Q: A tryptophan sits among aliphatic and aromatic side chains in this binding site, with many charged residues nearby. What protein is it, and what is set against it?

A: The target is a TIGR03067 domain-containing protein from Gemmata, and the binder is a nanobody. All structures and changes in binding here are computed predictions, not laboratory measurements.

Q: Then these are the starting sequences, each numbered consecutively, without an antibody numbering scheme.

Target: MRIPLLTVLTTIALVLAPARGADETTEKELKRFQGEWKVVELTKDGETRKRDKLKDQAWSFKGDKLVPLDNKDDVATIKIDPSKKPAALDIIDKSGDRVESIYKFTGDDKLTICGQTDGKRPTEFAAKKGSGAMLFVLERVKK

Nanobody: QVQLQESGGGLVQPGGSLRLSCAASGTSIKGSIMGWYRQAPGKERELVASIGARGRTKYAESVEGRFTISRDNVKNTLYLQMNSLKPEDTAMYYCRDFFGLSWGQGTQVTVSS

Folding the sequences together gives this model.
């Protein structure tokens, strides 16, 4: 009487699930940027300038583009990662250089951006003297 | 108060050279995204050269190989070296920060025989 040799074939199924939620979450977050925004505060090198000193400085976000309203040919590309803490925003200038930034929304109509142009991405919303950081506070222009 | 002051324009013969300066005061230009722009009479203002946050440069096709943008962080000054100048380069030249303020008055460049 022969006992059949049971061959245990362990099948490792490689489940290639598509990355879900990231593109939808990023696209939804990018929609929050859309429209025109007035710069109401700028802190650079430890000095804060408020609306009365900022003239008519305003930005428009259109898709993944950032456009200064007083110079519409000077277009930058943005890339966001809302999964990071703080949420990440990269601004890619016309030369292809990258400004590594962080952002936060306060409700639907206030946006804070802190960018670092000559160093690592900021970890806090501050632009201390000598840091090279720029801190922008923006308010949505309602139509 | 933040100011950008252009200088170094003038009258020059075709094939000549000029160096424009853009002196910044009240802010540092270190790591700024900056550009030189020009406007000829009856034409729209156009970007001539840009320097990115990390120093990468880009040029309009009409000036590539002839113009060089540079930044001196110690002098807090942006430059445009213009070589092999042509009559078509005649314009008012302006510097600007991408995140920046209102346009300045500029500096006139006139290329004429």

The tryptophan is the target's W59, and the binder's F99, in CDR3, lies against it. Does the F99L mutant bind less or more avidly than the starting design?

A: About equally avidly, the prediction says. Leucine keeps the backbone hydrogen bond to the target's Q57 and the packing on W59 and F136. It lets go of I91 and M134, but the binder's F98 picks up I91, which may compensate. The starting design remains the template, the best so far, on which each mutant is built.

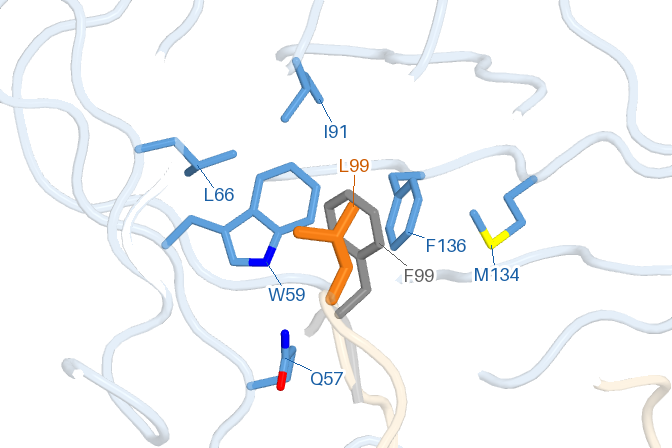
F99L beside the target's Q57, W59, I91, M134 and F136, with the old side chain gray, the new one orange and target residues blue. Throughout, dashed lines are the polar contacts of just the one model drawn; the discussion ignores those that don't recur across predictions.

Q: Is K58Y, in CDR2, an upgrade?

A: Yes, a large predicted upgrade. Lysine touches only the target's S95, whereas tyrosine lies against both K94 and S95. A flat ring plausibly covers this loop better, and it removes a positive charge near K94. The binder's L47 also gains a backbone hydrogen bond to the target's D73. This mutant becomes the template.

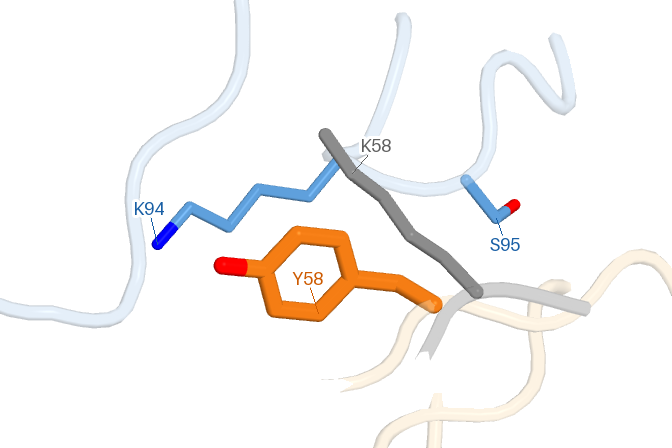
K58Y with the target's K94 and S95.

Q: Does T27N/F99Y damage the interface?

A: Yes, binding likely suffers. In CDR1, threonine only grazes the target's K44 and R49, while asparagine settles against K44 and D45. Tyrosine at 99 keeps W59 and F136 but loses I91, and the binder's V2 and G26 part from the target's R49. A hydroxyl may sit poorly in the nonpolar patch, though the two substitutions cannot be judged separately. Neither is kept.

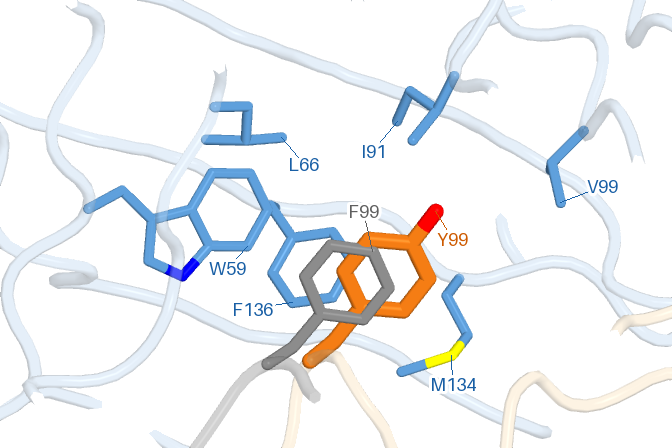
F99Y among the target's W59, I91 and F136.

Q: Does A53W, in CDR2, weaken the interaction?

A: Yes, it is predicted to weaken it. Tryptophan preserves alanine's backbone hydrogen bond to the target's D97 and extends its packing from T117 to D97 and D118. However, the binder's V2, G26 and S28 lose their hold on the target's R49 and K44. The bulky ring may be accommodated at the expense of that edge, so alanine stays.

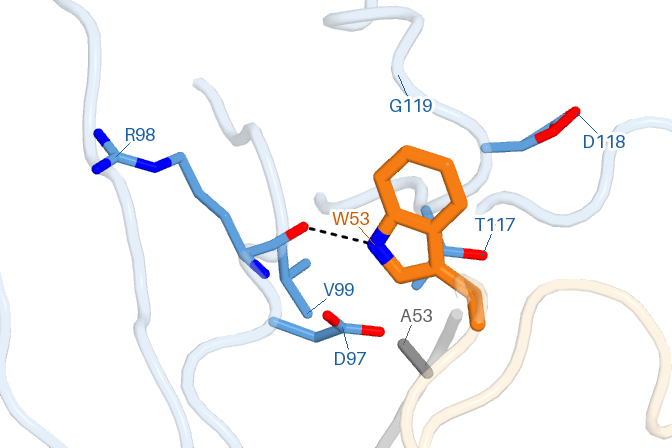
A53W near the target's D97, T117 and D118.

Q: Does F98Y, in CDR3, bind less or more avidly than the template?

A: Less avidly, by prediction. Phenylalanine packs against the target's L66, P68, D74, V75 and A76. Tyrosine adds hydrogen bonds to the backbone of L66, D74 and A76, but no longer packs against L66 or V75. Burying a hydroxyl means stripping away its water, and the new bonds may not repay that cost. F98 is retained.

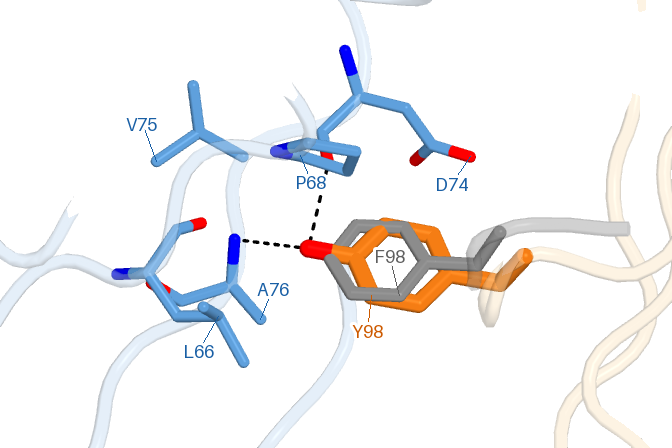
F98Y with the target's L66, P68, D74, V75 and A76.

Q: Is Y58Q an upgrade?

A: No, a large predicted downgrade. Glutamine reaches the target's S95 but gives up K94, and the binder's L47 loses its bond to the target's D73. Since glutamine is uncharged, removing the original lysine's charge seems insufficient to explain tyrosine's advantage. The ring itself probably matters, and it stays.

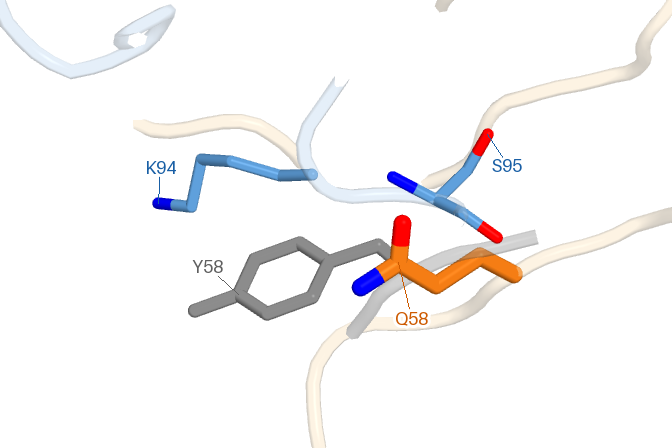
Y58Q beside the target's K94 and S95.

Q: Does F99L/L101G, both in CDR3, damage the interface?

A: No, it likely benefits binding. Leucine at 99 holds the target's W59 and I91, loses F136 and makes a backbone hydrogen bond to Q57. Position 101 hardly meets the target with either residue. Elsewhere, the binder's T27 gains a hydrogen bond to the target's K44, while other bonds are lost.

F99L alone was neutral on an earlier template, so glycine may help the loop settle, but L101G is not tested by itself. Both substitutions enter the template.

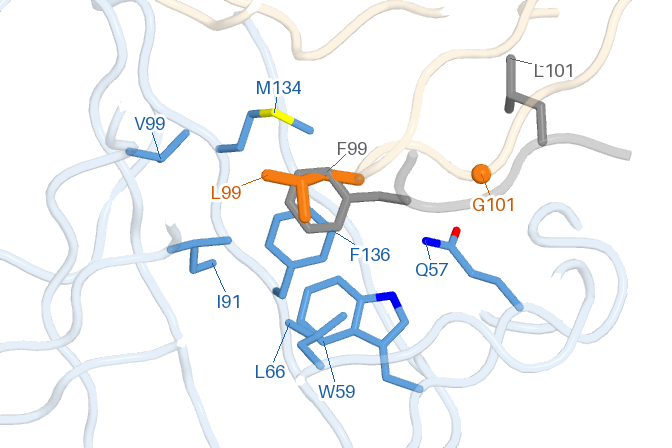
F99L/L101G with the target's Q57, W59, I91 and F136.

Q: Does G55N, in CDR2, weaken the interaction?

A: No, the modelled interaction is essentially unaffected. Both residues bond to the target's D97 through their backbone, which needs no particular side chain, and asparagine adds no contact of its own. The template keeps glycine.

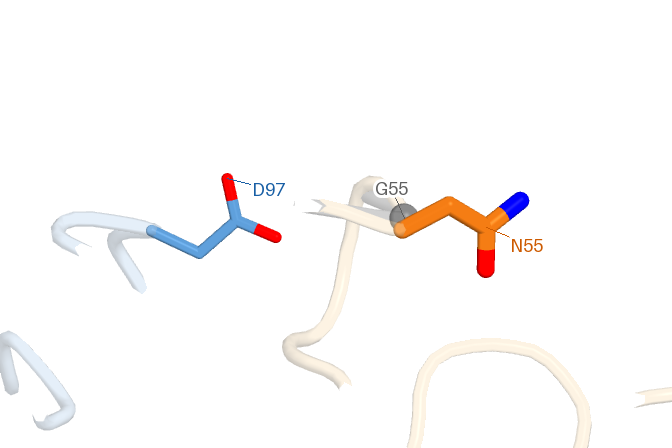
G55N next to the target's D97.

Q: Does F98W bind less or more avidly than the template?

A: It is expected to bind less avidly. Tryptophan retains phenylalanine's packing on the target's L66, P68, D74 and A76 and adds hydrogen bonds to D74, while the binder's R96 comes away from the target's P68. The contacts do not fully explain the decline. As with tyrosine, a larger, more polar ring may fit less comfortably, and phenylalanine remains.

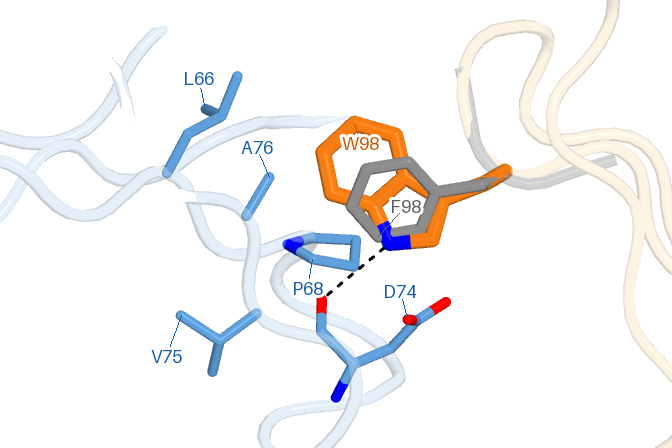
F98W among the target's L66, P68, D74 and A76.

Q: Is Y58K, which restores the original residue, an upgrade?

A: No, it is computed to be a severe downgrade. Where tyrosine rests on the target's K94 and S95, lysine scarcely reaches either. New hydrogen bonds elsewhere, including one from the binder's S50 to the target's S95, apparently cannot replace the ring. Tyrosine stays.

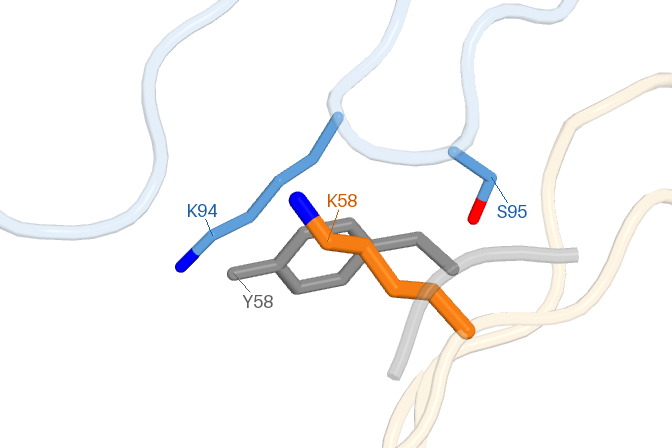
Y58K with the target's K94 and S95.

Q: Does T57A/G100S damage the interface?

A: Yes, binding probably suffers. Position 57, in CDR2, only brushes the target's S95 before and after. In CDR3, glycine at 100 lightly touches the target's L42, R49, Q57 and M134, and serine only Q57. The binder also loses T27's hydrogen bond to the target's K44 and R54's salt bridge to the target's E100. The loop may need glycine's flexibility, but either substitution could be responsible, and both are dropped.

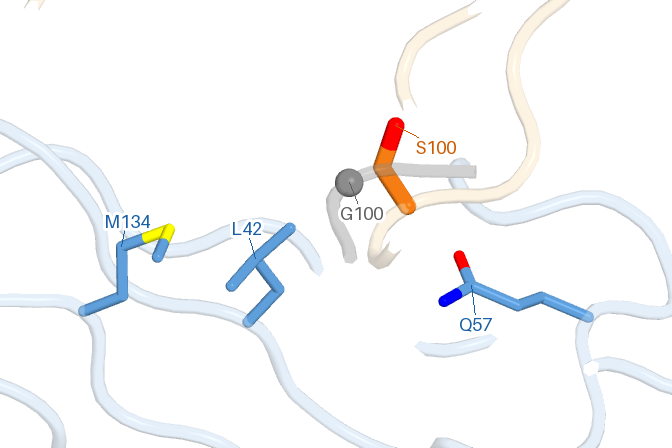
G100S near the target's L42, Q57 and M134.

Q: Does S32Y, in CDR1, weaken the interaction?

A: No, the predicted interaction tightens. Serine offers a hydrogen bond to the target's K44. Tyrosine instead packs against K44, G132 and M134 and bonds to the backbone of A133, apparently bridging surfaces that serine is too short to span. The binder also shifts on the target, with its T27 trading the target's K44 for D45, so the gain may extend beyond the ring. This is the new template.

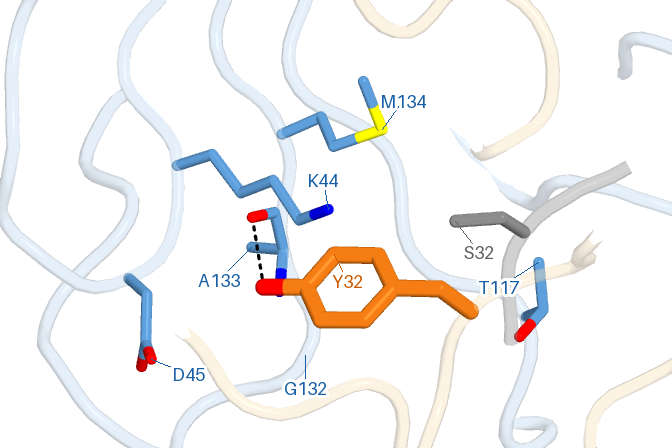
S32Y with the target's K44, G132, A133 and M134.

Q: Does Y58F bind less or more avidly than the template?

A: Equally avidly, as far as the prediction can tell. Phenylalanine covers the target's K94 and S95 just as tyrosine does, suggesting that the ring does the work and the hydroxyl is optional. The template is unchanged.

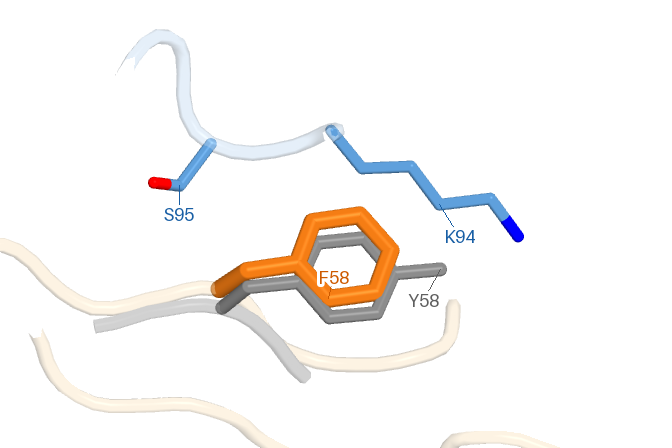
Y58F against the target's K94 and S95.

Q: Is G31N, in CDR1, an upgrade?

A: Yes, a predicted upgrade. Asparagine keeps glycine's backbone hydrogen bond to the target's T117 and adds packing against G132. The neighbouring binder residue Y32 also gains a hydrogen bond to the target's D45. A modest polar side chain seems to fill space at this edge without disturbing the backbone bond. G31N is carried forward.

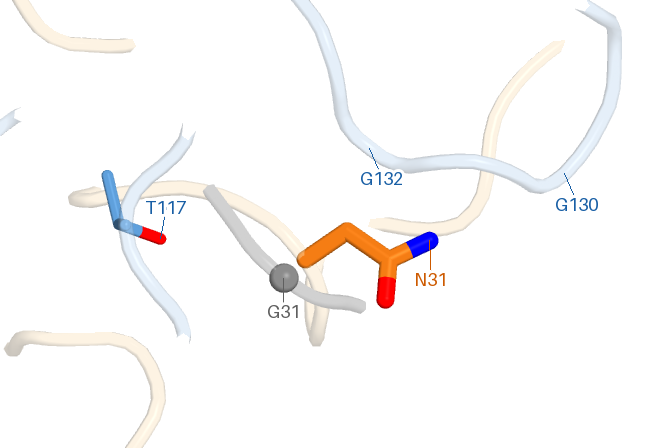
G31N near the target's T117, G130 and G132.

Q: Does Y32E/F98Y damage the interface?

A: Yes, binding likely suffers badly. Glutamate forms a salt bridge with the target's K44 but gives up tyrosine's contacts with G132, M134 and D45. In this template, F98 lies against the target's D74, I91, D93 and V99. Tyrosine there keeps only D74 of these, bonding to its backbone, and touches P68 as the binder shifts position.

Lost nonpolar packing is a plausible cause. F98Y was unfavorable alone on an earlier template, but the share due to Y32E is unknown. Neither is adopted.

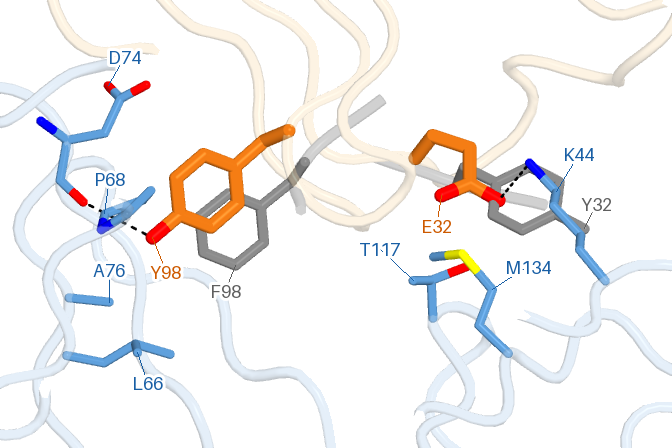
Y32E/F98Y with the target's K44, P68, D74 and M134.

Q: Does L99N weaken the interaction?

A: Yes, it weakens it sharply in the prediction. Leucine now nestles among the target's W59, P68, I91 and F136, while asparagine keeps only W59 and F136. The two are similar in size, so the likely problem is a polar amide in greasy surroundings, with no hydrogen bond to the target in return. Leucine stays.

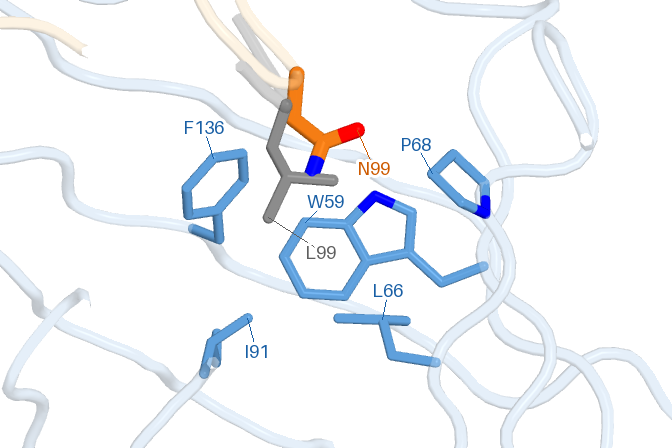
L99N among the target's W59, P68, I91 and F136.

Q: On this template, does Y58F bind less or more avidly?

A: The prediction is about equal. Tyrosine now makes a hydrogen bond to the target's K94, which phenylalanine loses while keeping the packing on K94 and S95. Even when bonded, the hydroxyl appears to add little. The template keeps tyrosine.

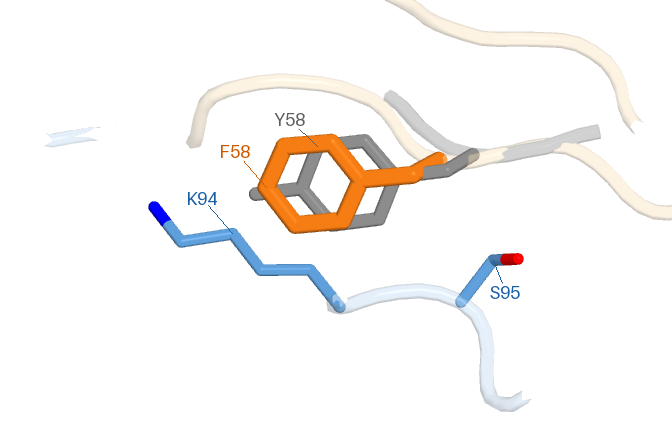
Y58F beside the target's K94 and S95.

Q: Which design comes out best overall?

A: The one carrying G31N/S32Y/K58Y/F99L/L101G. It is predicted to bind far better than the starting design, with a confidently modelled interface, though whether it really binds is unknown.

Final nanobody: QVQLQESGGGLVQPGGSLRLSCAASGTSIKNYIMGWYRQAPGKERELVASIGARGRTYYAESVEGRFTISRDNVKNTLYLQMNSLKPEDTAMYYCRDFLGGSWGQGTQVTVSS

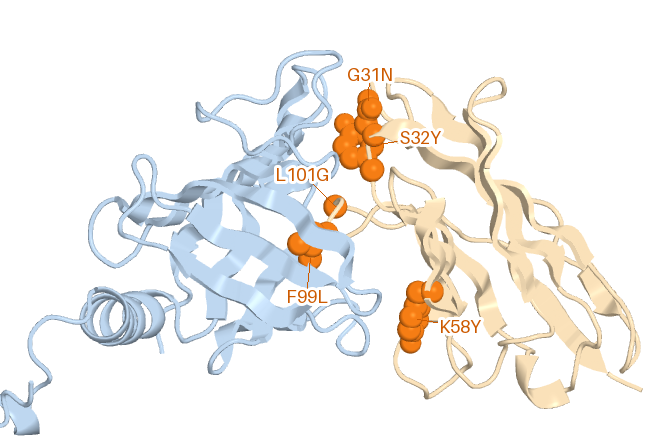
The whole final complex, with the target pale blue, the binder pale orange and the side chains that differ from the start as orange spheres.

Q: What does this target want from a binder?

A: The predictions favor a nonpolar CDR3 tip, with phenylalanine at 98 and leucine or phenylalanine at 99, covering the target's patch around W59, P68, I91 and F136. Leucine comes paired with glycine at 101 in the best design. They also favor aromatic rings on either side: tyrosine or phenylalanine at 58 against the target's K94 and S95, and tyrosine at 32 against its K44, G132 and M134. Asparagine at 31 extends that edge. Around these, the binder's R56, R96 and D97 form modelled salt bridges with the target's D97, D70 and K44, respectively, though none is tested by substitution.

The predictions disfavor asparagine at 99, tyrosine or tryptophan at 98, tryptophan at 53, and flexible polar side chains at 58. Evidence against tyrosine at 99, serine at 100 and glutamate at 32 comes only from double mutants. Across this site, they favor well-fitted nonpolar and aromatic packing over extra hydrogen bonds or sheer bulk.